Substitutions in an antibody Fv against a Pseudomonas adhesin

Target, an adhesin from Pseudomonas: MKRLGVPDNAAGRQMLTDHLTRSAKTDGNLINAFSNQYGKFEVRESLFMGPSGKAANFQSTFQVLDDGSRKLSTVIPLH

Starting Fv, numbered sequentially along each chain: VH: EVQLVESGGGLVQPGGSLRLSCAASGFTFSNYYMVWVRQAPGKGLEWVAFIHSKGGSTYYADTMKGRFTISRDNSKNTLYLQMNSLRAEDTAVYYCTRLDPPFADLDVWGQGTLVTVSS VL: DIQMTQSPSSLSASVGDRVTITCSASSSVLNVYWYQQKPGKSPKPWIYRTEDLASGVPSRFSGSGSGTDFTLTISSLQPEDFATYYCQHQWLGVFTFGQGTKVEIK

All structures and binding outcomes here are computational estimates, and none has been measured.

How does heavy-chain P102→L/F103→Y affect binding strength? Predicted binding is essentially unchanged. In CDR-H3, leucine keeps proline's packing on target F34 and F41 and its backbone hydrogen bond to S73, while tyrosine lies against target Y38 and F41 as phenylalanine does. Light-chain R49 stops packing on target K71, but the aromatic patch stays covered, which may explain the tie. The starting design remains the baseline.

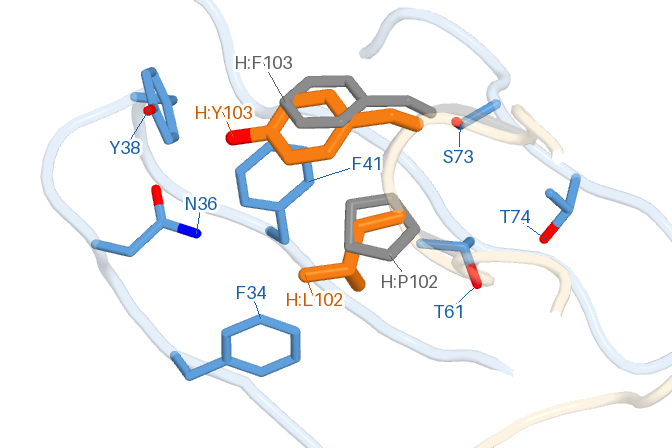
Heavy-chain P102→L/F103→Y near target F34, Y38, F41 and S73, with old side chains gray, new ones orange and target residues blue. Only one of the repeated predictions is pictured each time, with dashes for its possible hydrogen bonds; the text counts only contacts that most of the models share.

Should heavy-chain F103→N go into an affinity-maturation round? It is optional, since modelled binding seems unaffected. The smaller, polar asparagine still meets target Y38 but no longer reaches F41, and heavy-chain A104 loses its packing on target T74. An aromatic ring appears dispensable here. The baseline stays.

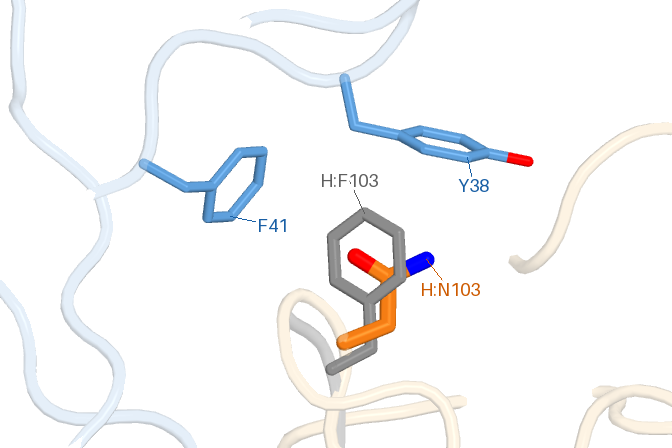
Heavy-chain F103→N beside target Y38 and F41.

Does heavy-chain S57→A gain or lose affinity relative to the baseline? Neither; predicted affinity holds. This CDR-H2 serine hydrogen-bonds to the backbone of target P77 and H79 and rests against H79. Alanine, lacking the hydroxyl, only grazes them. These bonds at the end of the target chain may contribute little, perhaps because water can replace them. The substitution is not kept.

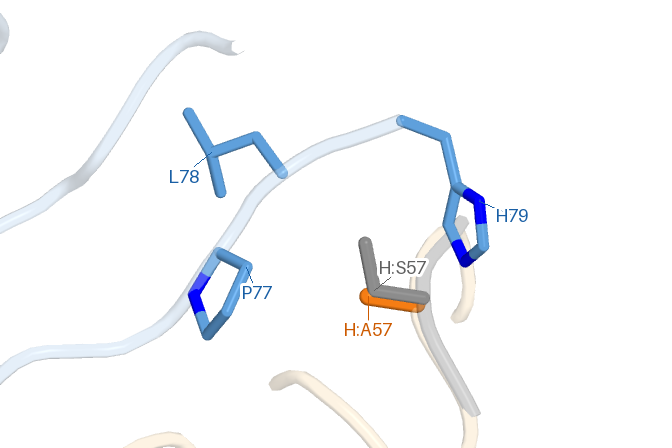
Heavy-chain S57→A beside target P77, L78 and H79.

Is heavy-chain F50→A likely to hurt the interaction? Yes, it is predicted to weaken it. Phenylalanine in CDR-H2 packs against target I76, a natural pairing of nonpolar side chains. The alanine variant cannot be placed reliably on the target, so its contacts are unknown. Removing the ring plausibly takes away support for this part of the binding surface. F50 stays.

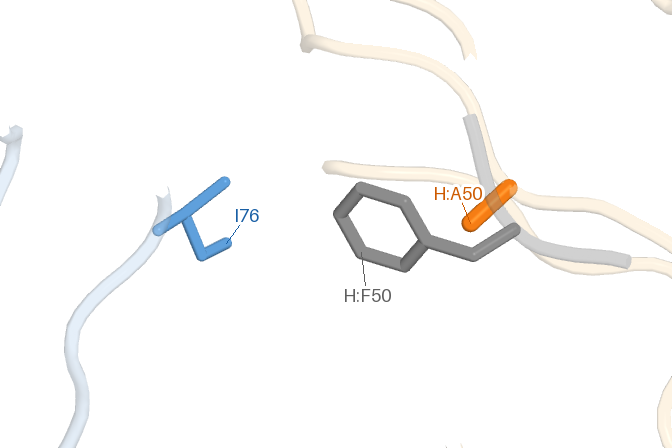
Heavy-chain F50→A near target I76.

What is the impact of heavy-chain F103→M together with light-chain A54→P? Computed binding strength increases, and this variant becomes the baseline. Methionine keeps the contact with target Y38 but gives up F41. Light-chain position 54, in CDR-L2, makes no consistent target contact as either alanine or proline.

Nearby, light-chain Y48 now packs on target Y38, while heavy-chain A104 leaves target T74 and light-chain R49 stops packing on target K71. Flexible methionine or a stiffer CDR-L2 could improve the fit around target Y38, but neither substitution can be credited alone.

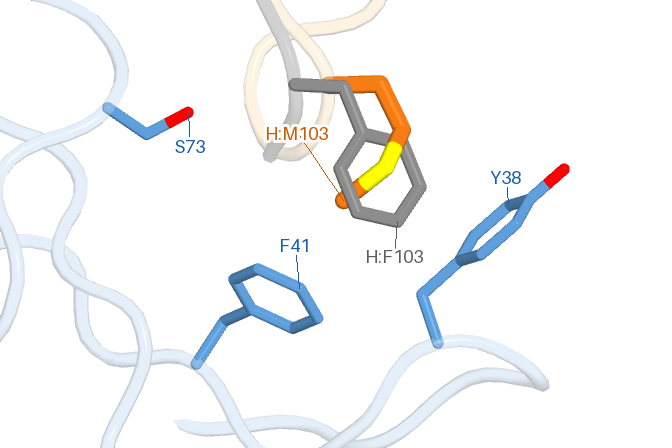
Heavy-chain F103→M near target Y38, F41 and S73.

Is light-chain S28→D worth including in affinity maturation? It is optional, with predicted binding about level. This CDR-L1 residue hydrogen-bonds to target R13 through its backbone, which aspartate does too while adding packing on target A10 in the same helix. An acid near arginine looks attractive, but no salt bridge appears in the model. The baseline keeps serine.

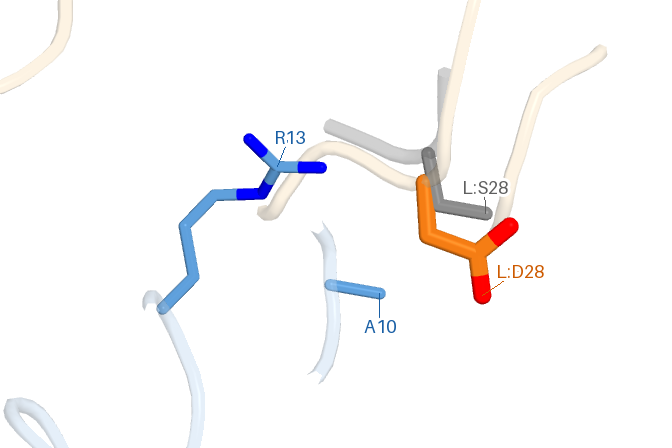
Light-chain S28→D beside target A10 and R13.

Does heavy-chain F50→Y gain or lose affinity? It loses a great deal of predicted affinity and is set aside. Where phenylalanine packs on target I76, the tyrosine variant yields no dependable binding arrangement. The added hydroxyl may crowd its neighbors or be buried without a partner. Together with the alanine result, this suggests a site sensitive to size and perhaps polarity.

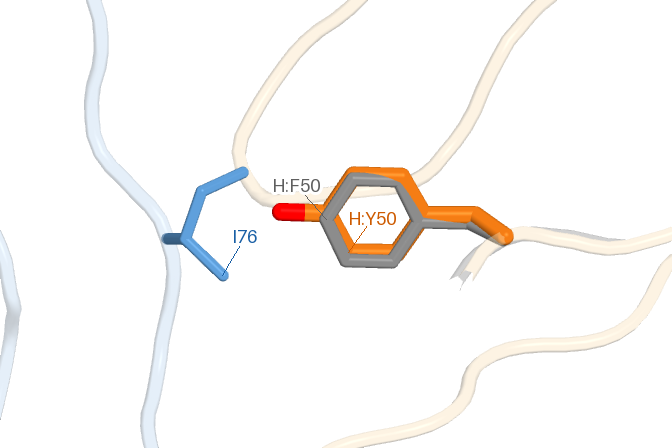
Heavy-chain F50→Y near target I76, with the variant laid onto the earlier design's pose.

Would heavy-chain Y33→N/M103→F be expected to harm binding? Yes, modelled binding is weaker. In CDR-H1, tyrosine hydrogen-bonds to target Q59 and packs on T74 and I76, whereas the shorter asparagine only brushes I76. Phenylalanine at heavy-chain 103 keeps target Y38 and regains F41. Losing the tyrosine contacts is a plausible cause, but the pair also undoes part of an earlier improvement, so the effects cannot be separated. Neither is kept.

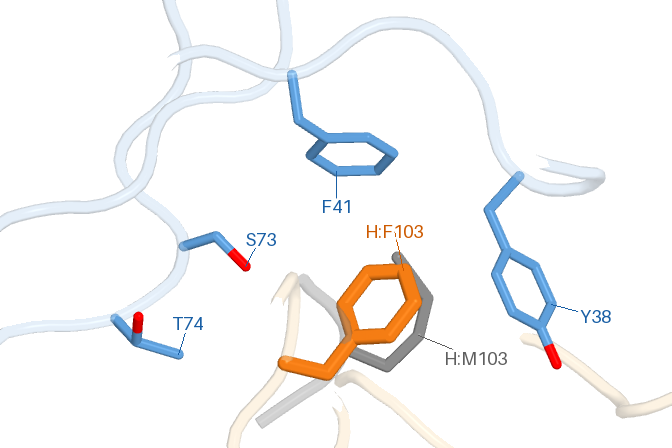
Heavy-chain M103→F near target Y38, F41, S73 and T74.

What does light-chain L92→Y do to binding strength? Predicted binding falls sharply. This CDR-L3 leucine nestles among target M1, L16, F58, V75 and P77, a hydrophobic pocket well suited to a branched aliphatic side chain. With tyrosine, the complex cannot be modelled with confidence, probably because the long, rigid, hydroxyl-tipped side chain does not fit. The baseline retains leucine.

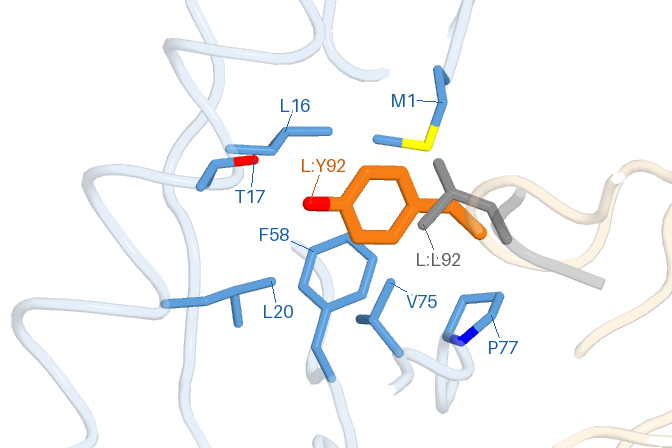
Light-chain L92→Y among target M1, L16, F58, V75 and P77.

Should light-chain G93→A go forward into affinity maturation? Yes, it seems to boost predicted binding, and it joins the baseline. Glycine in CDR-L3 lightly touches target V75 and I76, and alanine extends that faint contact to P77. So small a change hardly explains the gain. The methyl group may suit this nonpolar strand, or alanine may steady the loop that carries light-chain L92.

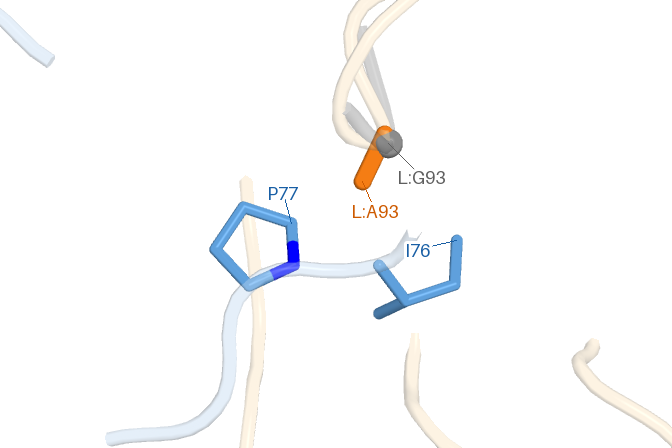
Light-chain G93→A beside target I76 and P77.

Does heavy-chain P102→D raise or lower affinity? It raises computed affinity and is carried into the baseline. Proline packs on target F34 and F41, with a backbone hydrogen bond to S73. With aspartate the binder shifts: the new residue hydrogen-bonds to target N32, packs on F34 and V43, and bonds through its backbone to T61.

Heavy-chain P101 gains a backbone hydrogen bond to target Q59, M103 gains packing on target F34, and A104 returns to target T74. In exchange, heavy-chain Y33 leaves target T74, F50 leaves target I76, and H52 loses its bond to target Q59. A small polar residue may let CDR-H3 settle better against these strands, though so broad a rearrangement obscures the cause.

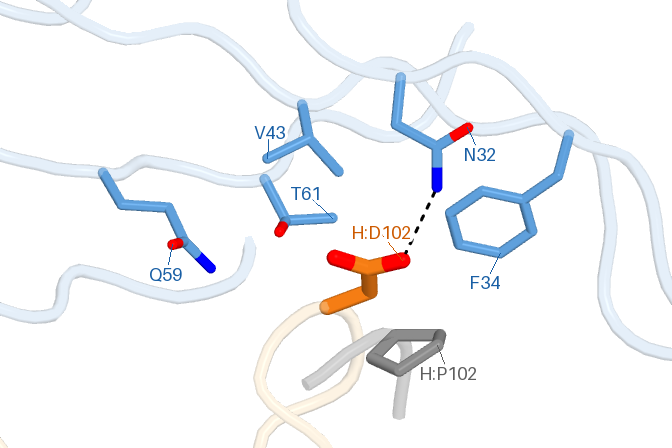
Heavy-chain P102→D near target N32, F34, V43 and T61, with the old binder laid onto the new pose.

Is heavy-chain H52→S likely to damage the interaction? Yes, the prediction is for weaker binding. This CDR-H2 histidine only skims target L78, whereas serine packs on target H79 and hydrogen-bonds to its backbone. Heavy-chain L99 also gains packing on target I76, and the hydrogen bond to target Q59 from heavy-chain Y33 gives way to one from D102. The added contacts do not explain the decline, though losing the tyrosine's bond may matter. Histidine stays.

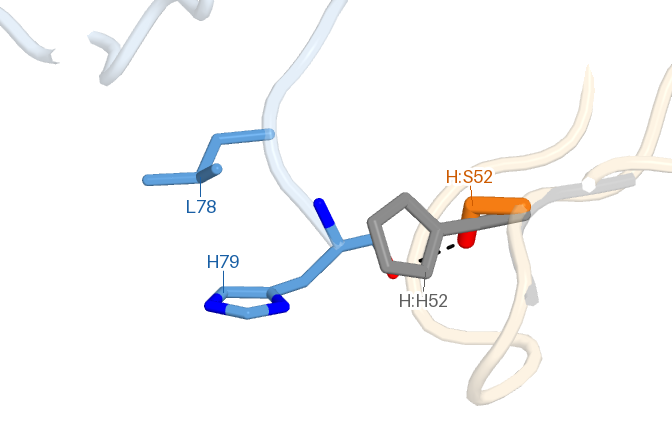
Heavy-chain H52→S beside target L78 and H79.

How does binding strength respond to heavy-chain D100→P? It is predicted to stay about the same. Neither residue has a lasting target contact from this CDR-H3 position, yet the neighbors change. Heavy-chain P101 loses its bond to target Q59, and D102 loses target N32 and V43. Meanwhile heavy-chain F50 regains target I76, and S57 packs on target H79 and bonds to its backbone. These changes may cancel out, and the baseline stands.

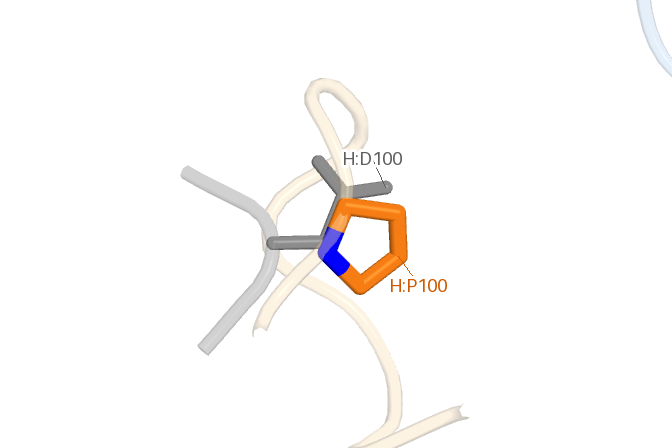
Heavy-chain D100→P, with no target residue close enough to be drawn.

Does heavy-chain D102→S belong in an affinity-maturation round? It is optional, as computed binding is comparable. The binder shifts, and serine trades aspartate's contacts with target N32, V43 and T61 for packing on F41, a hydrogen bond to N36 and a backbone bond to S73, while keeping F34.

Heavy-chain F50, H52 and S57 make contacts with target I76, Q59 and H79, respectively, as heavy-chain P101, M103 and A104 lose theirs with target Q59, F34 and T74. The negative charge thus seems unnecessary, and either small polar residue can find an asparagine partner. Aspartate remains in the baseline.

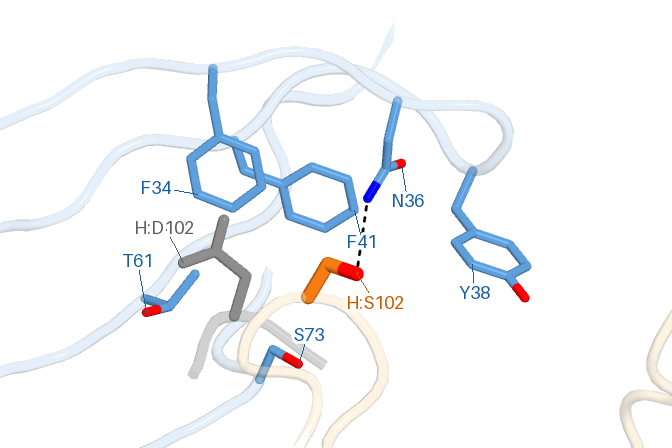
Heavy-chain D102→S near target F34, N36, F41 and S73, with the old binder laid onto the new pose.

Does heavy-chain A104→S gain or lose affinity against the baseline? Neither; modelled affinity is conserved. In CDR-H3, serine keeps alanine's packing on target T74 and adds a hydrogen bond to it, but light-chain Q90 loses its bond to the backbone of target V75. One bond may simply offset the other, and alanine is retained.

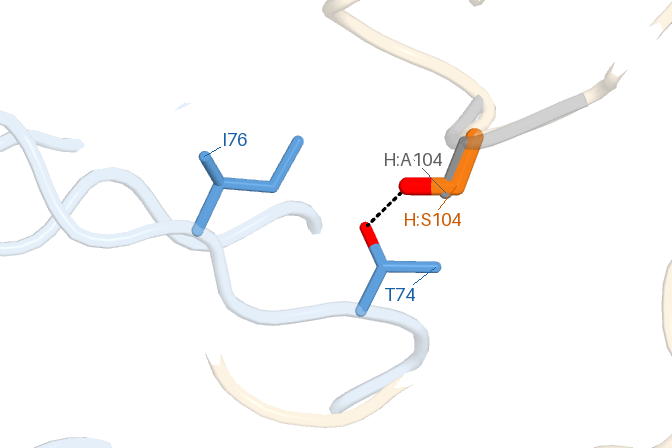
Heavy-chain A104→S beside target T74 and I76.

The best design carries heavy-chain P102→D/F103→M and light-chain A54→P/G93→A. It is predicted to bind far better than the starting Fv, although its modelled interface is only moderately certain.

Final Fv: VH: EVQLVESGGGLVQPGGSLRLSCAASGFTFSNYYMVWVRQAPGKGLEWVAFIHSKGGSTYYADTMKGRFTISRDNSKNTLYLQMNSLRAEDTAVYYCTRLDPDMADLDVWGQGTLVTVSS VL: DIQMTQSPSSLSASVGDRVTITCSASSSVLNVYWYQQKPGKSPKPWIYRTEDLPSGVPSRFSGSGSGTDFTLTISSLQPEDFATYYCQHQWLAVFTFGQGTKVEIK

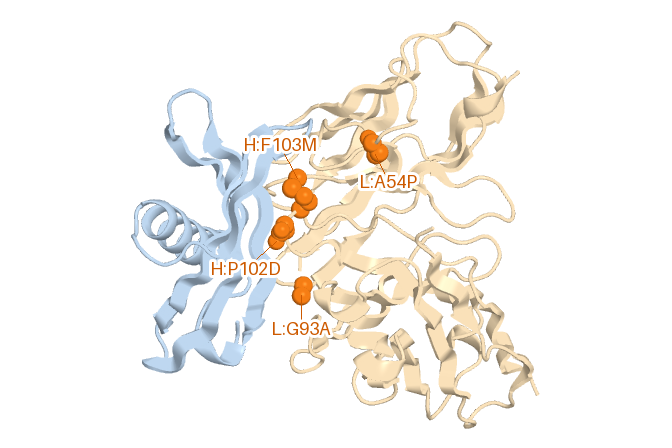
The whole final complex, with the target pale blue, the binder pale orange and the side chains that differ from the start shown as orange spheres.

The predictions favor a binder with nonpolar cover around the target strand that includes T74 to P77. Leucine at light-chain 92 fills the pocket of target M1, L16, F58, V75 and P77, beside light-chain W91 on target R13, L16 and V75. Alanine is preferred to glycine at light-chain 93. Heavy-chain Y33 supplies both a ring for target I76 and a hydroxyl for Q59. Heavy-chain F50 and H52 are worth keeping, even though neither makes a firm contact in the final model.

At the target's F34, Y38 and F41 patch, the predictions favor a small polar residue, aspartate or serine, at heavy-chain 102. Heavy-chain 103 is tolerant, and its methionine is supported only in combination with light-chain P54. Heavy-chain 57, 100 and 104 and light-chain 28 also accept the substitutions tried.

Above all, the predictions argue against tyrosine at light-chain 92 or heavy-chain 50, and they also disfavor shrinking heavy-chain F50 or H52. An extra hydrogen bond or contact is not enough by itself to expect stronger binding.